Interviewer: What should we know about this starting minibinder and how it sits on its target, a transcriptional regulator of the BadM/Rrf2 family?

Target: MRISTKGDYATRALQDLALHYDQGPIAIEKIAGRQGLPVRYLEQLLLTLKRAGFLLSKRGVNGGYSLAKPPARITLGEILRTVDGPIEAIYCVDEPQECAHGSDCVLRDVWSEVGRAVSAIVDHTTLQDLCDRTHQKASEPAPVEPAAASQAGS

Starting design: SKSRSDEELKKLIEEIYERVMRLMERAYEEYVKEHGGKGSEKFKKQYDKQKEFLKEIMEFLKKILIGDRN

Folding the sequences together gives this model.
């Protein structure tokens, strides 16, 4: 329906797990602490993400959450649709009965275009892409090398 | 690779936002004109909510992709 606190928090939680992908299960308190997220809210959110197949969980003292698949295989669009519903489901587009004005929707085509534009961005953005952008921001002032073009995709 | 810089991506997101806002405003004006200046309150509430949705999603995209927040 719309990007909510759920979408923001889910993305940040999954990005945290992606940044630590090879470290095994991570306790929810560590995810919450690093990302500044409320633990209680995150508990419900991670269960939703686990049911959707993004996460594995392990119980016990060394337990926590880990990604169920590599960060490069998880798109932002999948995350948002899982926690917020269809991105194209702006009131009138997917559920005309919810709109009550389905037949007078000169705006329906515009809302469809909004949904498509957003989807084009988020469906081509992976958790790996988010991690790569985070590392670039945390890195030293601009590597002077333009060699990124010669190592693209390695 | 087609990696965009943060500034290029921010500019793209803002251009999409401005373009879509203009389209939404024209479509709303067209609806009101087509209905003799009479819009239902429910239609106006939905239009206003959709404008807020667009703002929220553009801010979210900037936040997630660039990390820029105000």
């Amino acid at each position: 329906m719309r990007i909510s606190t759920k979408g923001d928090y889910a993305t940040r939680a999954l990005q945290d797990l992606a940044l630590h992908y090879d470290q095994g299960p991570i306790a929810i308190e560590k995810i919450a602490g690093r990302q500044g997220l409320p633990v209680r809210y995150l508990e419900q959110l991670l269960l939703t993400l686990k049911r959707a197949g993004f996460l594995l969980s392990k119980r016990g003292v060394n337990g926590g959450y880990s990604l169920a698949k590599p960060p490069a295989r998880i798109t932002l669009g999948e995350i948002l649709r899982t926690v917020d519903g269809p991105i194209e489901a702006i009131y009138c587009v997917d559920e005309p009965q919810e709109c009550a004005h389905g037949s007078d929707c000169v705006l329906r085509d515009v809302w469809s275009e909004v949904g498509r534009a957003v989807s084009a961005i988020v469906d081509h953005t992976t958790l790996q892409d988010l991690c790569d952008r985070t590392h670039q921001k945390a890195s030293e002032p601009a590597p002077v090398e333009p060699a990124a073009a010669s190592q693209a995709g390695s | 690779s087609k990696s965009r810089s943060d500034e290029e991506l921010k500019k793209l997101i803002e251009e999409i936002y401005e373009r879509v806002m203009r389209l939404m405003e024209r479509a709303y004006e067209e609806y009101v004109k087509e209905h003799g200046g009479k819009g239902s309150e429910k239609f106006k509430k939905q239009y206003d909510k959709q404008k807020e949705f667009l703002k929220e999603i553009m801010e979210f995209l900037k936040k997630i992709l660039i990390g820029d927040r105000n």

Designer: The binder has two helices, and the prediction cannot place it reliably on the target. Every structure and binding effect here is a computed estimate, presumably reasonable but not measured.

Interviewer: The first trial changes the binder's leucine 61 to alanine and arginine 69 to asparagine. Is that harmful or helpful?

Designer: Harmful, the prediction suggests. The substitutions shorten a hydrophobic side chain on helix 2 and remove a positive charge from the tail. Neither design has a dependable placement, so contacts cannot explain the loss. The starting design stays.

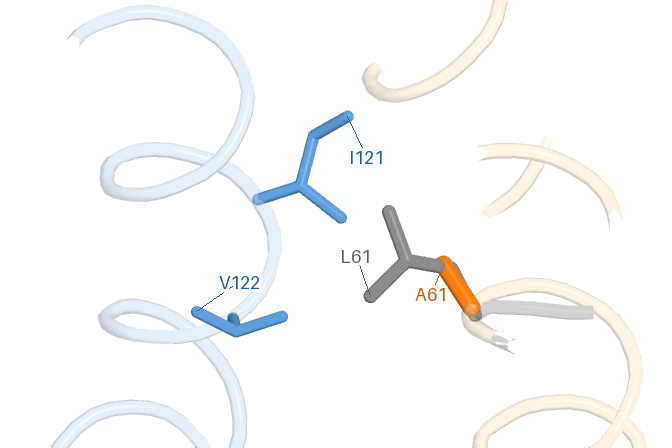
Leucine 61 to alanine near target Ile121 and Val122, with the old side chain gray, the new one orange and target residues blue. The close-ups each come from a single predicted structure, whose polar contacts are dashed; the discussion ignores those that don't recur across predictions.

Interviewer: Would it bind better or worse with lysine 42 to serine, glutamine 46 to alanine, glutamate 56 to methionine and aspartate 68 to leucine?

Designer: Neither, predicted binding is similar. Replacing these polar side chains on helix 2 and the tail leaves the binder unsettled, and none of the substitutions is kept.

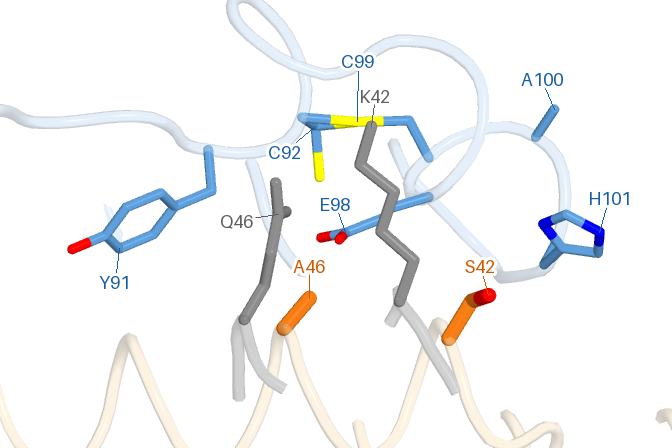
Glutamine 46 to alanine and lysine 42 to serine, with target Tyr91, Glu98 and His101.

Interviewer: How does methionine 24 to isoleucine with phenylalanine 60 to leucine stack up against the starting design?

Designer: Roughly level in predicted binding. Each helix trades one hydrophobic side chain for another, no clear interface emerges, and both substitutions are dropped.

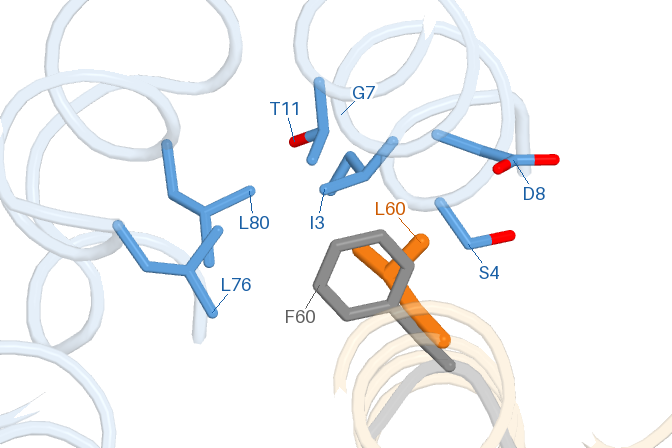
Phenylalanine 60 to leucine, with target Ile3, Gly7 and Leu80.

Interviewer: Does alanine 27 to histidine with glutamate 41 to alanine favor or disfavor binding?

Designer: It favors binding in the prediction, and this becomes the best design so far. The binder now has a defined position, with His27 on helix 1 resting against target Val106. Ala41 on helix 2 makes no lasting contact. The histidine ring may supply packing that alanine cannot, though removing the glutamate's charge could also matter.

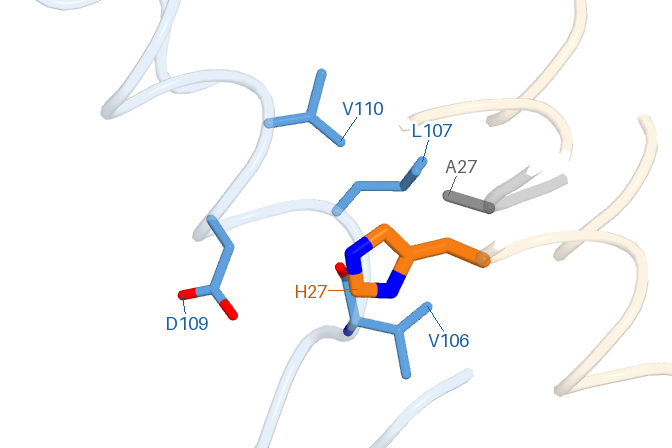
Alanine 27 to histidine, with target Val106, Leu107 and Val110.

Interviewer: Is phenylalanine 43 to leucine with glutamate 56 to proline harmful or helpful?

Designer: Harmful to modelled binding, so neither is kept. On helix 2, position 43 loses its contact with target His101, while position 56 still only grazes target Ile3. The neighboring binder Ile57 loses its packing against target Trp111. Proline lacks the backbone hydrogen that a helix uses for bonding, so it plausibly distorts this stretch.

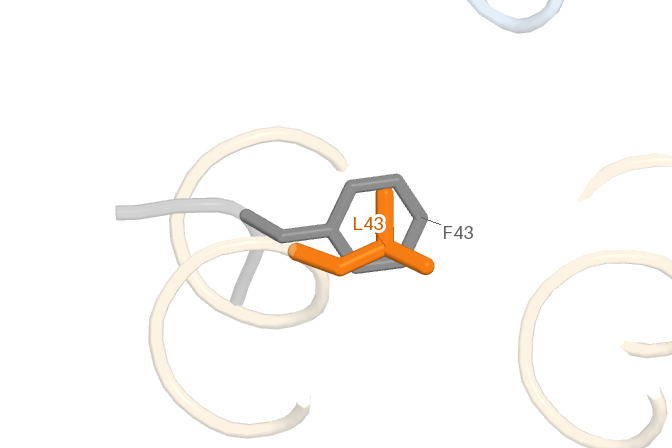
Phenylalanine 43 to leucine, with the earlier binder overlaid on the variant's pose and no target residue near enough to draw.

Interviewer: Would binding be better or worse after lysine 63 to asparagine and isoleucine 64 to tyrosine?

Designer: Far worse, by prediction, and the pair is discarded. On helix 2, Lys63 forms a salt bridge with target Asp8, and Ile64 lies against target Leu76. The variant has no reliable placement. Tyrosine may be too bulky for that hydrophobic spot, but this trial cannot separate its effect from the lost charge.

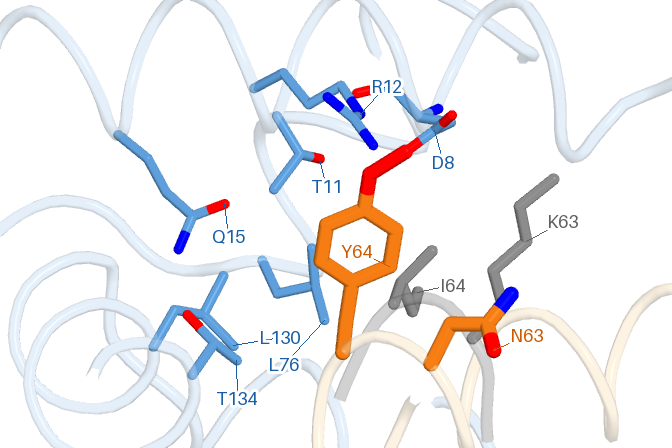
Isoleucine 64 to tyrosine and lysine 63 to asparagine, with target Asp8, Thr11 and Leu76.

Interviewer: How does phenylalanine 43 to aspartate with glutamine 50 to histidine compare with the best design so far?

Designer: Ahead of it in predicted binding, and both helix 2 substitutions carry forward. Position 43 gives up its contact with target His101, which therefore looks dispensable. His50 does what the glutamine does, touching target Tyr91, Leu107 and Trp111 and hydrogen bonding to that tryptophan. Binder Met24 also gains contact with Trp111. Closer packing there may explain the gain, but neither substitution can take sole credit.

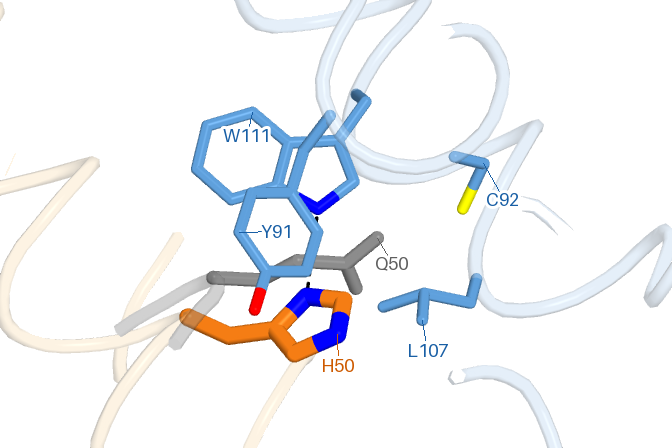
Glutamine 50 to histidine, with target Tyr91, Leu107 and Trp111.

Interviewer: Take serine 5 to threonine, phenylalanine 53 to leucine, leucine 54 to tryptophan and leucine 61 to tyrosine. Does that set favor or disfavor binding?

Designer: It strongly disfavors predicted binding and is not kept. Ser5, in the opening loop, only brushes target Gln136. The helix 2 residues do more: Phe53 meets target Tyr91 and Trp111, Leu54 meets Trp111 and Val114, and Leu61 meets Val118. The variant loses its defined position, perhaps because large rings at 54 and 61 crowd the target helix.

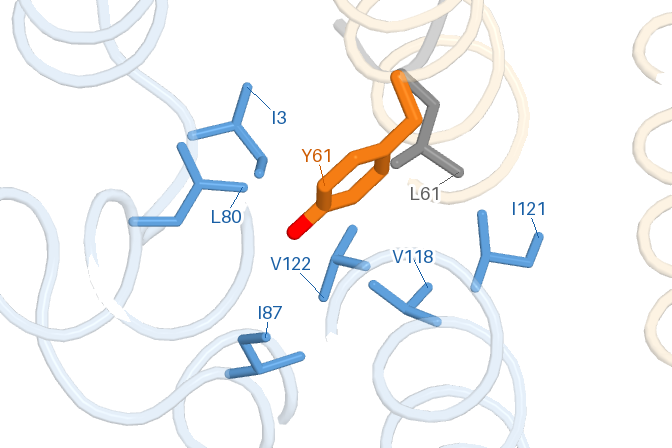
Leucine 61 to tyrosine, with target Leu80, Val118 and Ile121.

Interviewer: Is leucine 23 to lysine with lysine 49 to arginine harmful or helpful?

Designer: Helpful, according to the prediction, and both are kept. On helix 1, Leu23 hardly reaches target Val110 and Glu113, whereas Lys23 forms a salt bridge with that glutamate. On helix 2, Lys49 skims target Tyr91 and Glu95, while Arg49 has no steady partner at this stage. The new charge pair is the likelier source of the gain, which comes despite binder Ile66 losing a backbone hydrogen bond to target Lys137.

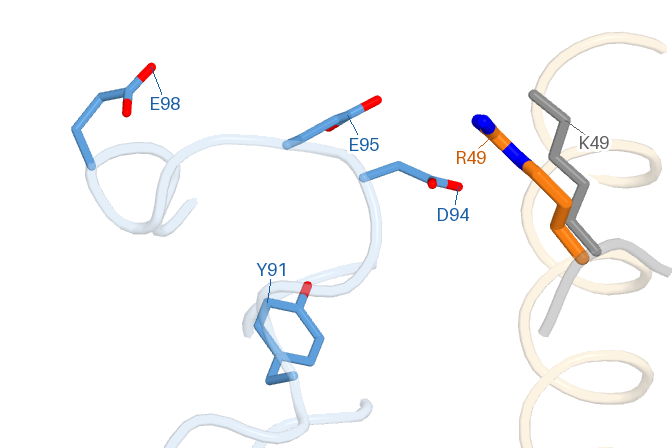
Lysine 49 to arginine, with target Tyr91, Asp94 and Glu95.

Interviewer: Can you tell me whether phenylalanine 60 to arginine with leucine 61 to glutamine improves affinity?

Designer: No, predicted affinity drops sharply, and neither stays. On helix 2, Phe60 nestles against target Ile3, Gly7 and Leu80, and Leu61 against target Val118. The variant cannot be placed with confidence. Burying charged or polar groups on this nonpolar surface probably costs them their bonds to water with little in return.

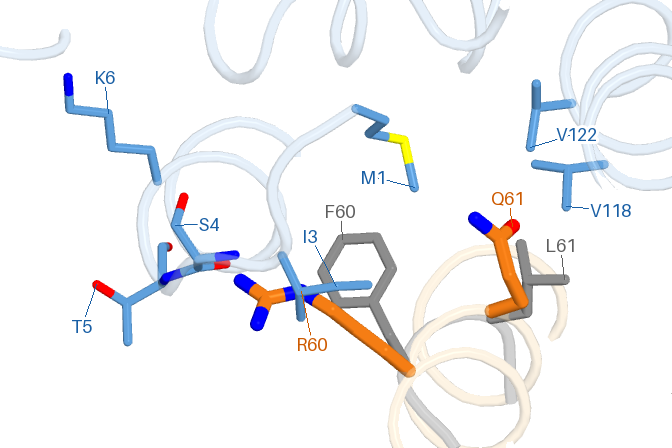
Phenylalanine 60 to arginine and leucine 61 to glutamine, overlaid on the earlier design's pose, with target Ile3, Ser4 and Val118.

Interviewer: Would it bind better or worse after leucine 12 to isoleucine and glutamate 56 to glycine?

Designer: Worse in the prediction, so both are dropped. The contacts do not explain it: position 12 on helix 1 still leans on target Ile121, and position 56 still grazes target Ile3. Flexible glycine may destabilize helix 2, or isoleucine's branching may suit helix 1 less well.

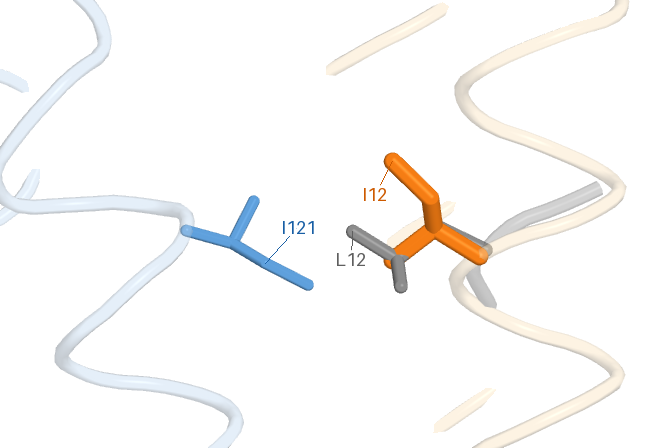
Leucine 12 to isoleucine, with target Ile121.

Interviewer: How does a variant with aspartate 6 to asparagine, isoleucine 16 to asparagine, glutamate 56 to aspartate and leucine 61 to valine stack up?

Designer: Far behind the best design so far in modelled binding, and it is set aside. On helix 1, Asp6 pairs with target Arg133 and Ile16 covers target Ala117. The substitutions remove that charge, make that hydrophobic residue polar and shorten the side chains facing target Ile3 and Val118. The binder no longer settles in place, and any of them could contribute.

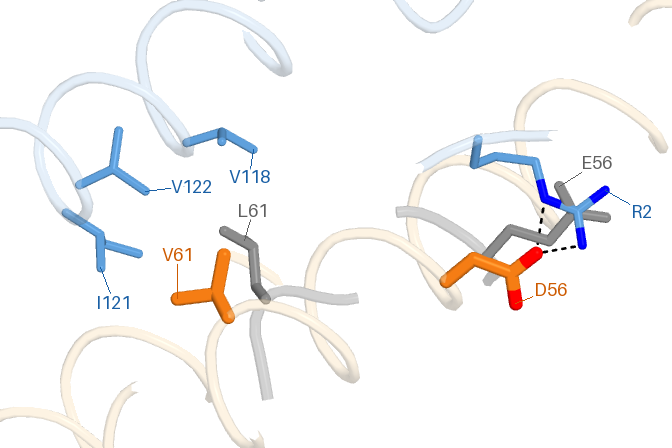
Leucine 61 to valine and glutamate 56 to aspartate, with target Arg2, Val118 and Ile121.

Interviewer: Does leucine 12 to phenylalanine with isoleucine 64 to proline favor or disfavor binding?

Designer: It heavily disfavors computed binding, and neither is retained. Beforehand, Leu12 touches target Ile121, and Ile64 touches target Leu76 and Leu80. Afterwards there is no trustworthy interface. Proline could disrupt the end of helix 2, and the larger ring at 12 may also fit poorly.

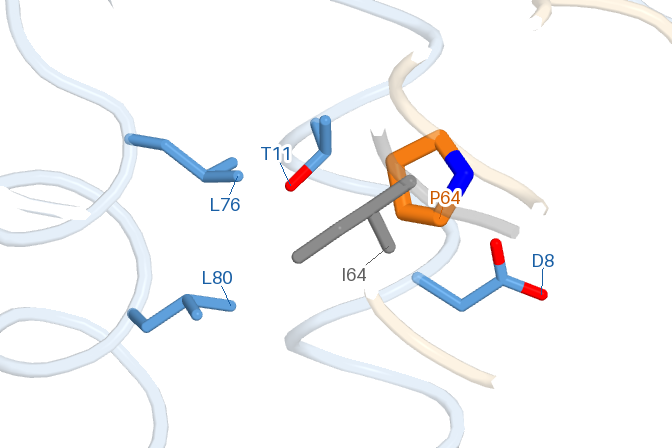
Isoleucine 64 to proline, with target Leu76 and Leu80.

Interviewer: Does affinity improve with histidine 50 to glutamine and phenylalanine 53 to methionine?

Designer: No, predicted affinity is about steady, and the best design so far stands. Position 50 loses target Tyr91 but keeps Leu107 and the hydrogen bond to Trp111. Position 53 loses target Ile3 but keeps Ile90 and Trp111. Both positions seem to tolerate some variation, which cautions against crediting histidine alone for the earlier gain.

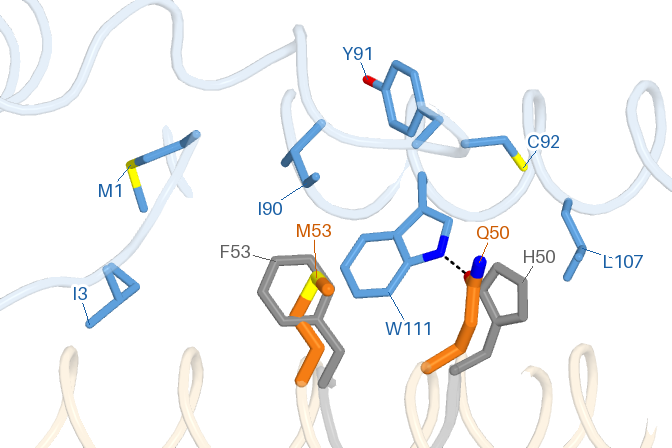
Histidine 50 to glutamine and phenylalanine 53 to methionine, with target Ile90, Tyr91 and Trp111.

Interviewer: Is it harmful or helpful to combine arginine 4 to phenylalanine, valine 20 to alanine, phenylalanine 53 to alanine and isoleucine 57 to valine?

Designer: Helpful to predicted binding, and all four carry forward. In the opening loop, Arg4 has no stable partner, while Phe4 makes a backbone hydrogen bond to target Arg133. On helix 1, Val20 presses on target Val114, while Ala20 only brushes it and Val110.

On helix 2, Ala53 keeps target Trp111 but releases Ile3 and Ile90, and Val57 keeps target Ile3 and Trp111 while trading Val114 for Ile90. Binder Lys23 gains packing against target Val110, and binder His50 loses its packing against Trp111. Smaller side chains may let the helices settle more comfortably, though no substitution is tested alone.

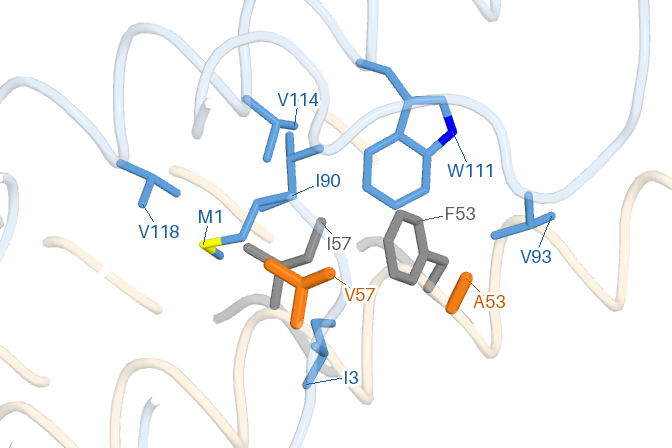
Isoleucine 57 to valine and phenylalanine 53 to alanine, with target Ile3, Ile90 and Trp111.

Interviewer: Would binding be better or worse after leucine 9 to histidine, histidine 50 to asparagine, leucine 54 to phenylalanine and isoleucine 66 to arginine?

Designer: Much worse, as modelled, so none is kept. On helix 1, Leu9 skims target Ile121 and Arg133, whereas His9 meets Asp129 and hydrogen bonds to Arg133. Asn50 touches target Trp111 but loses the hydrogen bond to it, along with packing against Val93 and Leu107. Phe54 keeps target Val114 but leaves Trp111 for Met1 and Val118. Position 66 has its backbone bond to target Lys137 in both designs, but arginine puts like charges together.

The whole binder shifts: its Met24 and His27 move from target Leu107 to Val114 and Val110 respectively. Crowding at 54, the lost hydrogen bond and repulsion may together outweigh the new contacts.

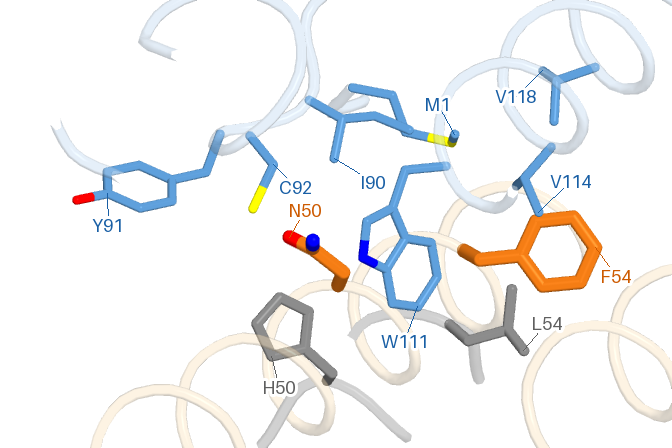
Histidine 50 to asparagine and leucine 54 to phenylalanine, with target Met1, Trp111 and Val114.

Interviewer: How does glutamate 56 to alanine with lysine 63 to isoleucine compare with the best design so far?

Designer: About level in predicted binding, and it is not adopted. Position 56 still grazes target Ile3. Ile63 only brushes target Asp8, without the salt bridge, and binder Arg69 comes near the similarly charged target Arg12. That bridge seems dispensable, which points to tyrosine 64 as the likelier problem in the earlier pair.

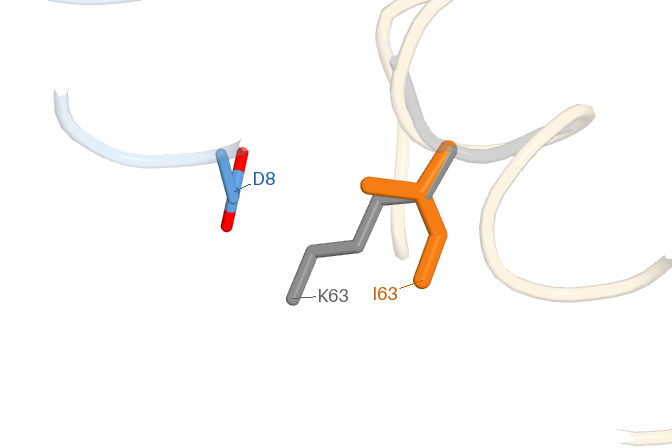
Lysine 63 to isoleucine, with target Asp8.

Interviewer: Which design is best overall?

Designer: This one: SKSFSDEELKKLIEEIYERAMRKMERHYEEYVKEHGGKGSAKDKKQYDRHKEALKEVMEFLKKILIGDRN

It carries arginine 4 to phenylalanine, valine 20 to alanine, leucine 23 to lysine, alanine 27 to histidine, glutamate 41 to alanine, phenylalanine 43 to aspartate, lysine 49 to arginine, glutamine 50 to histidine, phenylalanine 53 to alanine and isoleucine 57 to valine. It is predicted to bind far better than the start, with a confidently modelled interface.

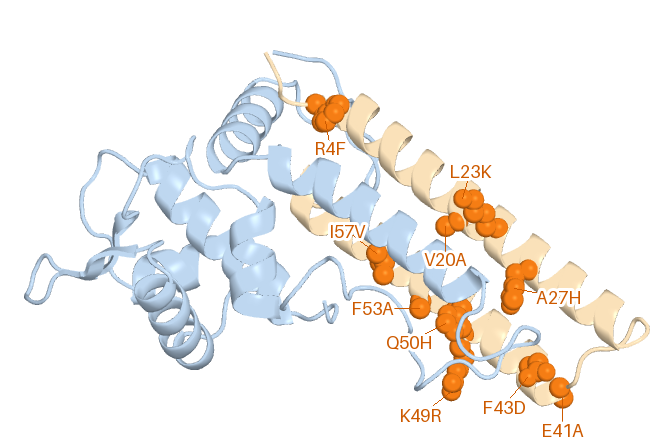
The whole final complex, with the target pale blue, the binder pale orange and side chains that differ from the start as orange spheres.

Interviewer: What does this target want from a binder?

Designer: The predictions favor a hydrophobic face along the target helix running from Val106 to Val122. Binder Leu12, Ile16, Met24 and His27 line it from helix 1, and Ala53, Leu54, Val57 and Leu61 from helix 2. Small side chains suffice at 53 and 57, and histidine or glutamine at 50 supplies a hydrogen bond to target Trp111. Binder Phe60, Ile64 and Leu65 extend the face over target Ile3, Leu76 and Leu80.

Around the edge, they favor complementary charges: binder Arg19 and Lys23 with target Glu113, binder Asp6 with target Arg133 and Lys137, and, in the final design, binder Arg49 with target Asp94.

They argue against large rings at 54, 61 and 64, polar residues at 60 and 61, shortening Leu61, and proline or glycine within helix 2. Every trial combines substitutions, so these preferences for individual positions remain inferences.